# Mutating a helical minibinder against acylphosphatase

A tryptophan on a helix of the target, an acylphosphatase from Bacillota, was the most distinctive residue of the binding site. Charged side chains and a valine shared its helix, with a glycine-rich loop and a methionine-bearing strand nearby.

Target sequence: MTDNSIIRRHYRFTGIVQGVGFRVEVWKRAVDLGLRGWVKNNYDGSVECELQGSQEKMDHLVASMKKIPRIHIESISVHQIPLKQESGFEMMGY

Starting binder, 86 residues: EEEEDEGESPEAREARREAREARRFLRLSKKALRRIVRRDLKKAKTPEERRKVYLFGMDVVQEMAYFLPDPRDVEELKSLVAGLVA

Structure prediction before any mutation:
Amino acid sequence: MTDNSIIRRHYRFTGIVQGVGFRVEVWKRAVDLGLRGWVKNNYDGSVECELQGSQEKMDHLVASMKKIPRIHIESISVHQIPLKQESGFEMMGY
Amino acid sequence: EEEEDEGESPEAREARREAREARRFLRLSKKALRRIVRRDLKKAKTPEERRKVYLFGMDVVQEMAYFLPDPRDVEELKSLVAGLVA
Repeated sequence: MTDNSIIRRHYRFTGIVQGVGFRVEVWKRAVDLGLRGWVKNNYDGSVECELQGSQEKMDHLVASMKKIPRIHIESISVHQIPLKQESGFEMMGY
Repeated sequence: EEEEDEGESPEAREARREAREARRFLRLSKKALRRIVRRDLKKAKTPEERRKVYLFGMDVVQEMAYFLPDPRDVEELKSLVAGLVA
């Protein structure tokens, strides 16, 4: 039985991840899955995001991103972090 | 004489679903863009900062275009961002 505890994770994605719709793909999935957090592009070419919600939904989101042909993820860094109070999911600028 | 709904092809049913999804996505995209642009304009103190808000909004629209097969919808989103920043 999957634990439905609320957790928060920080992700950093490298590869061909900017200019290919990555932020919108994350945003759309996060909204549909009820995950909170944010996603932004970094000036070094990586994409950062924080997701808050169930581990199962976060893992589903990440797995689905790997299936998008125009997006090529080379590495994923993941760390669990403290919960934050947020009302939704935001796309951020630099 | 009654017409059978069972005659709709799988291709026609899929096209209607895709059209509904695109319309929903466009509506959600407008709401998101209004929120994002207005949020960032509150912080913009200089013309250069306002230009960066405009450029970010356009960058998000380009990413949204992957979900909008009708180029007129992409142009509508671009016009929305320009109008909000103007």

All structures and effects described here were predicted by a structural model and, though plausible, were not verified by measurement. Each variant was made from, and compared with, the best design up to that point, called the parent.

## 1. S29R + F56I

Our model estimated that S29R + F56I greatly diminished binding. In the parent, S29 on binder helix 1 grazed target W27, and F56 on helix 2 lay against target M92 and G93. The variant could not be placed reliably, so its contacts offered no explanation and neither mutation could be singled out.

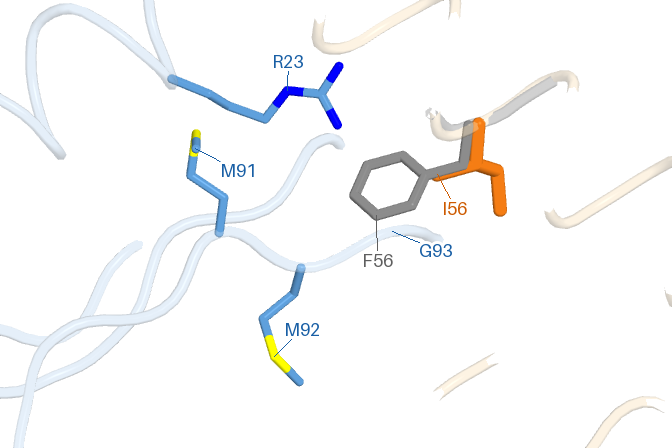
F56I near target R23, M91, M92 and G93, with the variant laid onto the parent's pose (old side chain gray, new one orange, target residues blue). The close-ups each come from a single predicted structure, whose polar contacts are dashed; the text goes by what most predictions agree on, which may be fewer bonds.

## 2. D59E

What D59E did to predicted binding was strengthen it. Both aspartate and glutamate at this helix 2 position formed a salt bridge with target R23, and binder M64 gained a contact with target W27. The extra methylene may have let the charges pair while the helix settled more comfortably. D59E was carried forward.

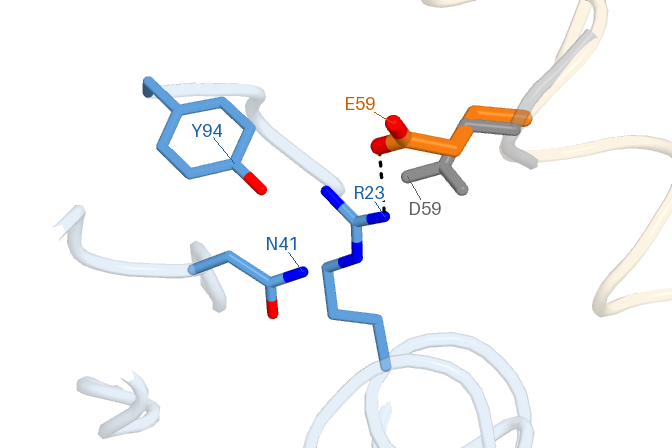
D59E with target R23, N41 and Y94.

## 3. R39A + E59Q

For R39A + E59Q, the predicted consequence was much worse binding. On helix 1, alanine gave up the arginine's salt bridge to target E90 and its hydrogen bond to the target M91 backbone. Glutamine lost the bridge to target R23 and only brushed target G19 and Y94.

Binder F56 shifted from target M92 and G93 to Y94, and binder V60 left target M91, although binder R35 and I36 found new contacts on that strand. The lost charge pairs probably drove the decline, in unknown proportions.

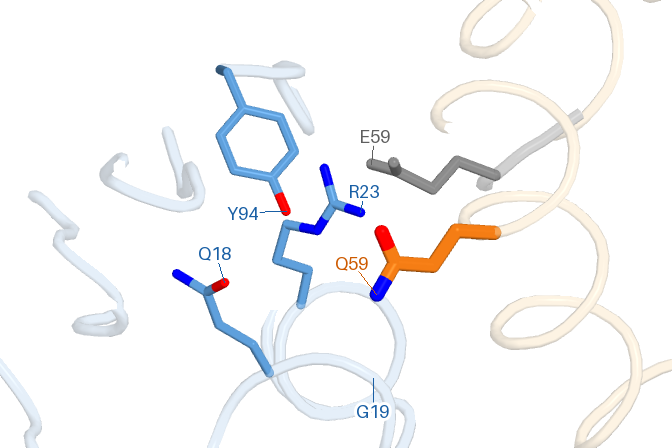
E59Q with target Q18, G19, R23 and Y94.

## 4. Y66N

Our model estimated that Y66N diminished binding. The tyrosine on helix 2 had covered target loop residues V20, G21 and R70, whereas asparagine hardly reached R70. A small polar amide apparently could not replace a broad ring lying against the loop.

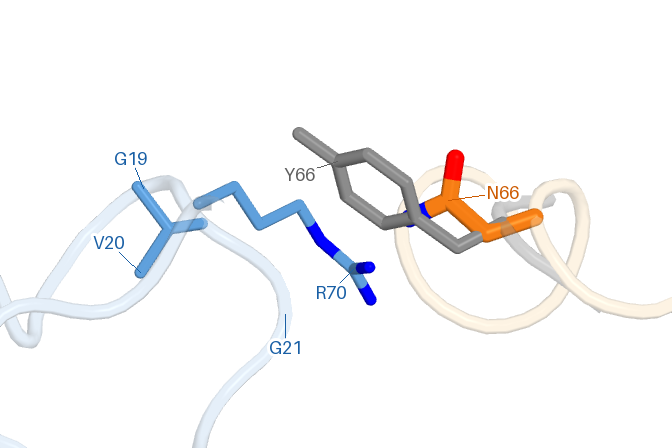
Y66N with target G19, V20, G21 and R70.

## 5. A32D

What A32D did to modelled binding was weaken it severely. Both side chains at this helix 1 position sat against target W27, but a carboxylate there probably shed water with no opposite charge to compensate. Binder R39 also lost its hydrogen bond to target M91, and binder V60 its packing there, suggesting that the disturbance spread.

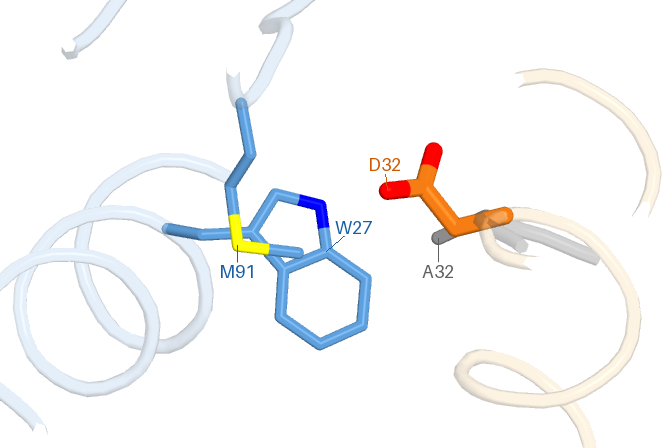
Binder A32D with target W27 and M91.

## 6. S29V

With S29V, computed binding worsened sharply. Valine pressed against target W27, which serine had only skimmed, while binder R39 lost its hydrogen bond to the target M91 backbone. A hydrophobic contact with tryptophan often helps, but here the branched side chain may have propped helix 1 out of position.

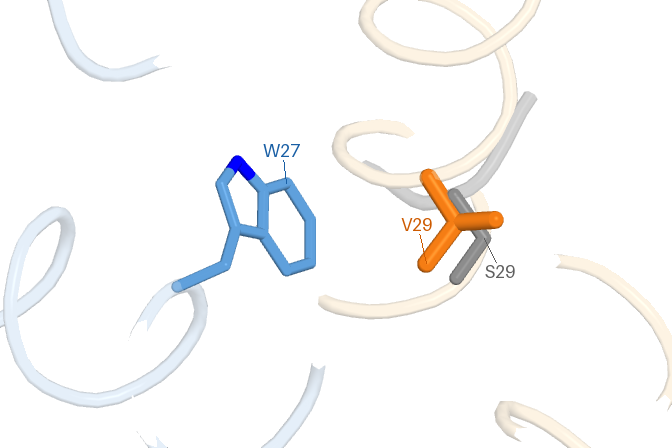
S29V with target W27.

## 7. L28K + R35Q

Our model estimated that L28K + R35Q, both on helix 1, reduced binding. Binder position 28 traded leucine's packing against target W27 for a salt bridge to target D32. Position 35 had no persistent target contact before or after. An exposed charge pair may have been a poor exchange for nonpolar packing, but an indirect cost of R35Q could not be excluded.

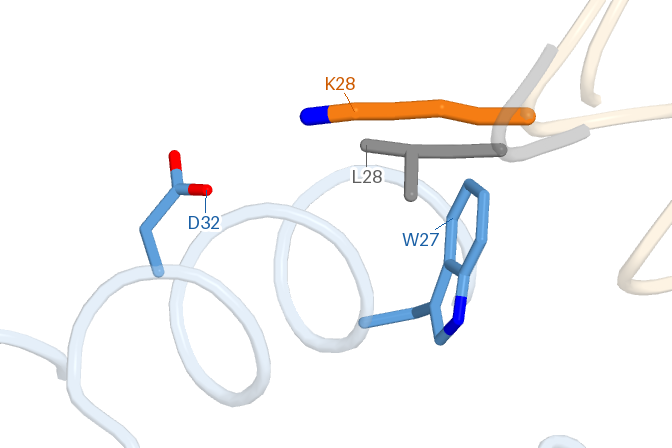
Binder L28K with target W27 and D32.

## 8. I36M + V60I

What I36M + V60I did to predicted binding was improve it. In the parent, I36 on helix 1 and V60 on helix 2 both rested against target M91. Afterwards, binder I60 kept that contact while M36 made only a glancing one. The larger isoleucine may have filled the space better as the flexible methionine gave way, but neither mutation was tested alone. Both were carried forward alongside D59E.

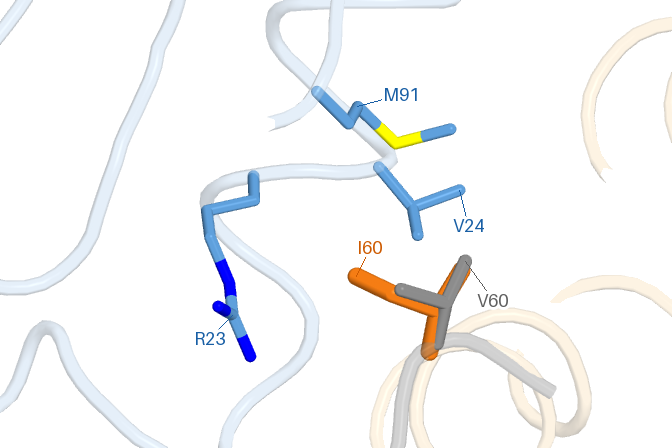
V60I with target R23, V24 and M91.

## 9. F67N

The modelled consequence of F67N was better binding. The phenylalanine on helix 2 had lain across target V24, E25 and K28, whereas asparagine hydrogen-bonded to E25 and K28. An amide can donate to a carboxylate and accept from a lysine, which probably suited this charged patch better than a nonpolar ring did. F67N joined the parent.

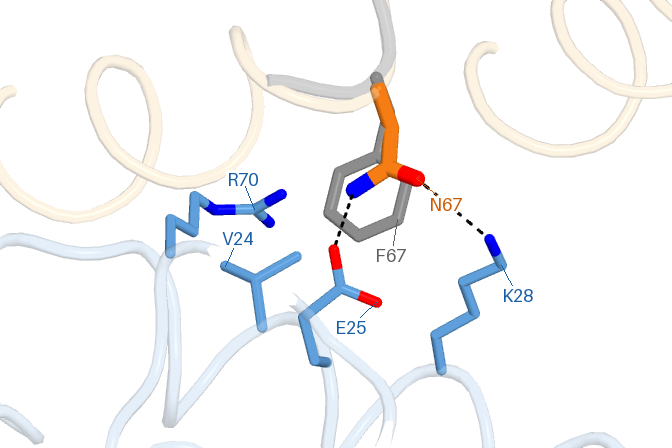
F67N with target V24, E25, K28 and R70.

## 10. S29G

Our model estimated that S29G did not appreciably change binding. Like serine, glycine at this helix 1 position scarcely met target W27. Taken with S29V, this suggested that small size mattered more than the hydroxyl. The parent kept serine.

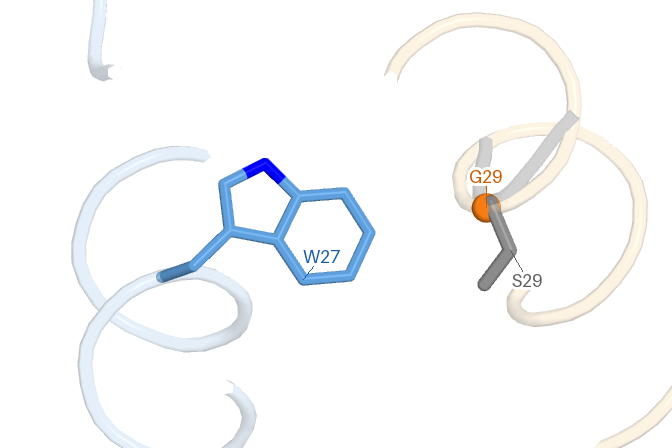
S29G with target W27.

## 11. L28K

What L28K alone did to predicted binding was leave it about as it was, and it was not adopted. This time the binder lysine kept leucine's contact with target W27 while also pairing with target D32. The decline in variant 7 might therefore have come from the lost packing or from R35Q, although the parents also differed.

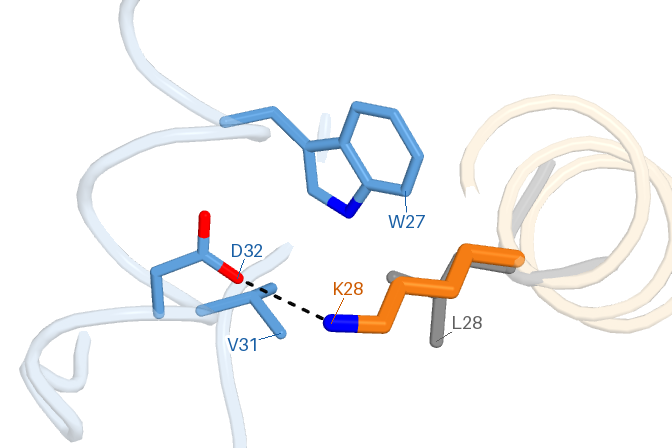
Binder L28K with target W27, V31 and D32.

## 12. L28Y + R39V

With L28Y + R39V, computed binding worsened. Tyrosine preserved the helix 1 contact with target W27. Valine, however, made no lasting contact where arginine had lain along target E90, paired with its charge and hydrogen-bonded to the target M91 backbone. That made R39V the likelier cause, though it was not isolated.

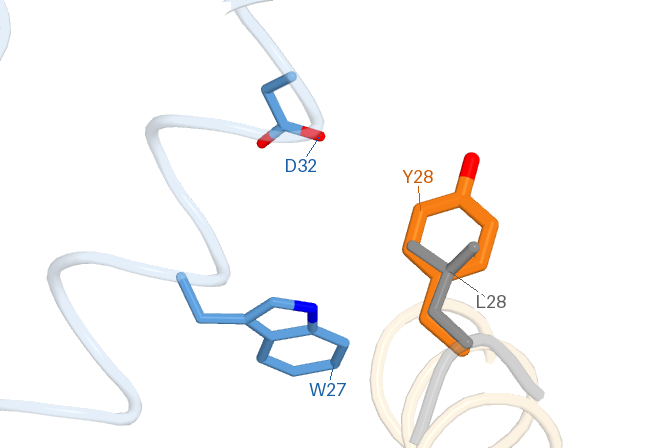
L28Y with target W27 and D32.

## 13. I60E

Our model estimated that I60E diminished binding drastically. The glutamate on helix 2 abandoned target M91 for a salt bridge with target R23, and binder E63 gained backbone hydrogen bonds to target G19 and G21. Meanwhile, binder F25 lost contact with target K28, binder F56 left target M92, and binder R39 lost its hydrogen bond to target M91. The new polar contacts apparently could not repay the cost of putting a charge in a hydrophobic position.

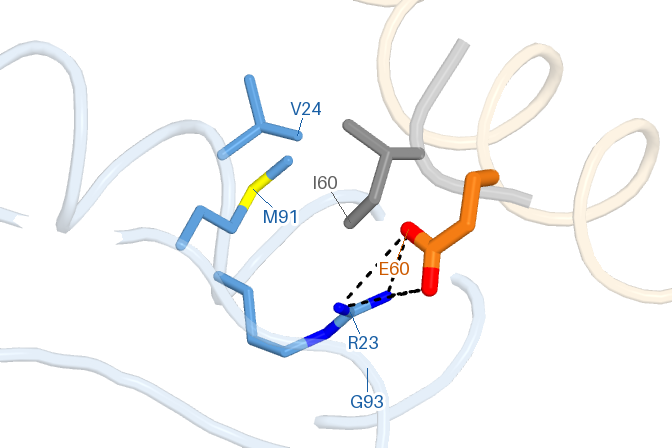
I60E with target R23, V24, M91 and G93.

## 14. E6A

E6A left modelled binding essentially as it was. Neither residue at this position, in the binder's N-terminal loop, engaged the target consistently. Binder R35 picked up packing against target E90 without evident benefit, and the parent was retained.

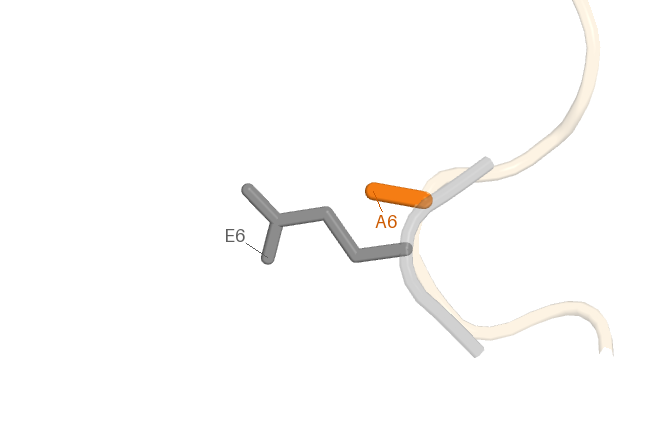
E6A, with no target residue close enough to be drawn.

## 15. R24K

For R24K, the prediction was that binding held. Arginine on helix 1 had formed a salt bridge with target D32, whereas lysine found no stable partner, and binder R35 again settled against target E90. The lost bridge may have contributed little, as is common for charge pairs exposed to water. The parent kept arginine.

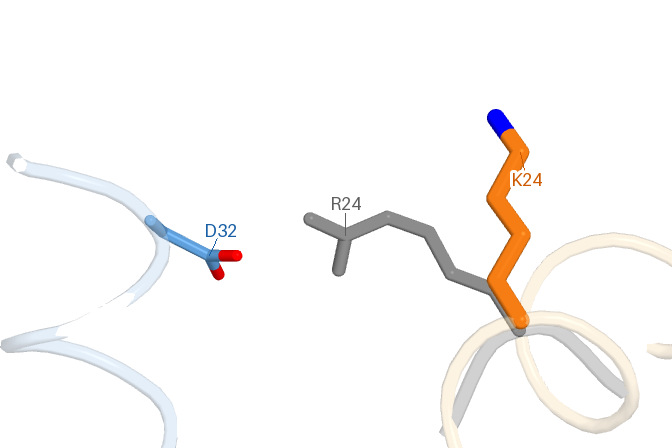
Binder R24K with target D32.

## 16. F25V

Our model estimated that F25V diminished binding. The phenylalanine on helix 1 had spanned target V24, W27 and K28, while valine merely brushed K28. Valine was hydrophobic too, so the loss probably reflected its shorter reach and smaller surface.

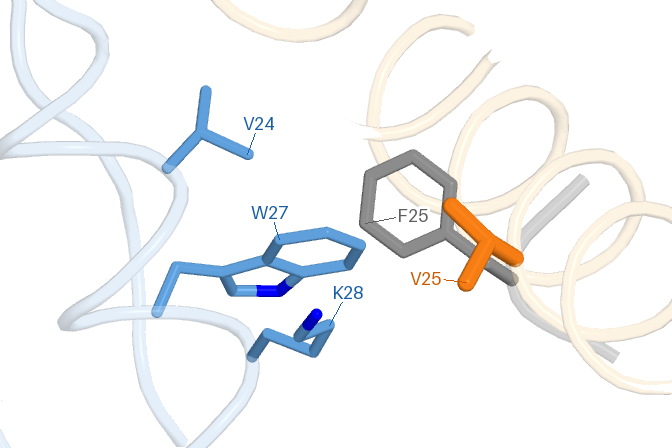
Binder F25V with target V24, W27 and K28.

## 17. F56L + Y66Q

What F56L + Y66Q, both on helix 2, did to predicted binding was weaken it. Leucine maintained the contacts with target M92 and G93. Glutamine stayed against target R70 but left target V20 and G21 uncovered. The resemblance to Y66N pointed toward the missing tyrosine ring, although F56L could also have contributed.

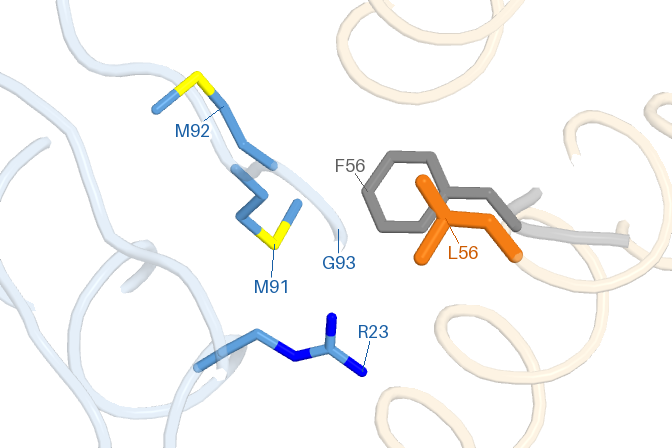
F56L with target R23, M91, M92 and G93.

## The resulting design

The best design was variant 9, which carried I36M + D59E + V60I + F67N. It was predicted to bind far better than the starting design, with a confidently modelled interface.

Final sequence: EEEEDEGESPEAREARREAREARRFLRLSKKALRRMVRRDLKKAKTPEERRKVYLFGMEIVQEMAYNLPDPRDVEELKSLVAGLVA

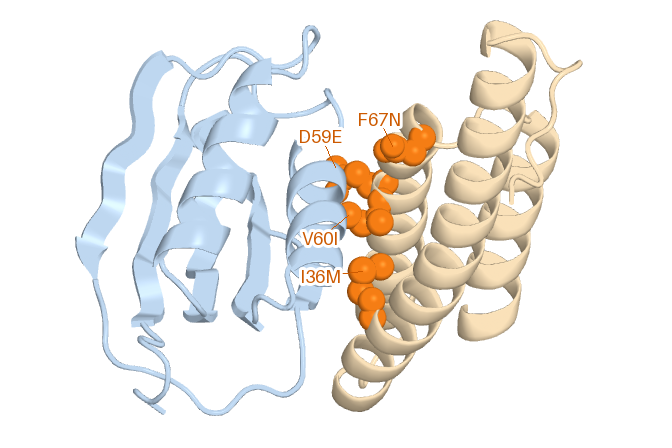
The whole final complex, with the target pale blue, the binder pale orange and the side chains that differ from the start as orange spheres.

## What the target wanted from a binder

Around target W27, the predictions favored a large aromatic at binder position 25, supported by packing from positions 28 and 64, with small residues at 29 and 32. Along the target strand from E90 to M92, they favored a hydrophobic residue at binder position 60, best as isoleucine together with M36. Binder R39 and F56 also appeared worth keeping, although each was replaced only in double mutants.

On the polar side, the predictions favored glutamate over aspartate at binder position 59, where it joined binder E63 in pairing with target R23. Neighboring positions on helix 2 called for different chemistry: a tyrosine ring at 66 to cover target V20 and G21, and asparagine at 67 to hydrogen-bond with target E25 and K28. Salt bridges to target D32 seemed optional.

The changes to avoid, by these predictions, were a negative charge at binder position 32 or 60, extra bulk at 29, and loss of the ring at 25 or 66.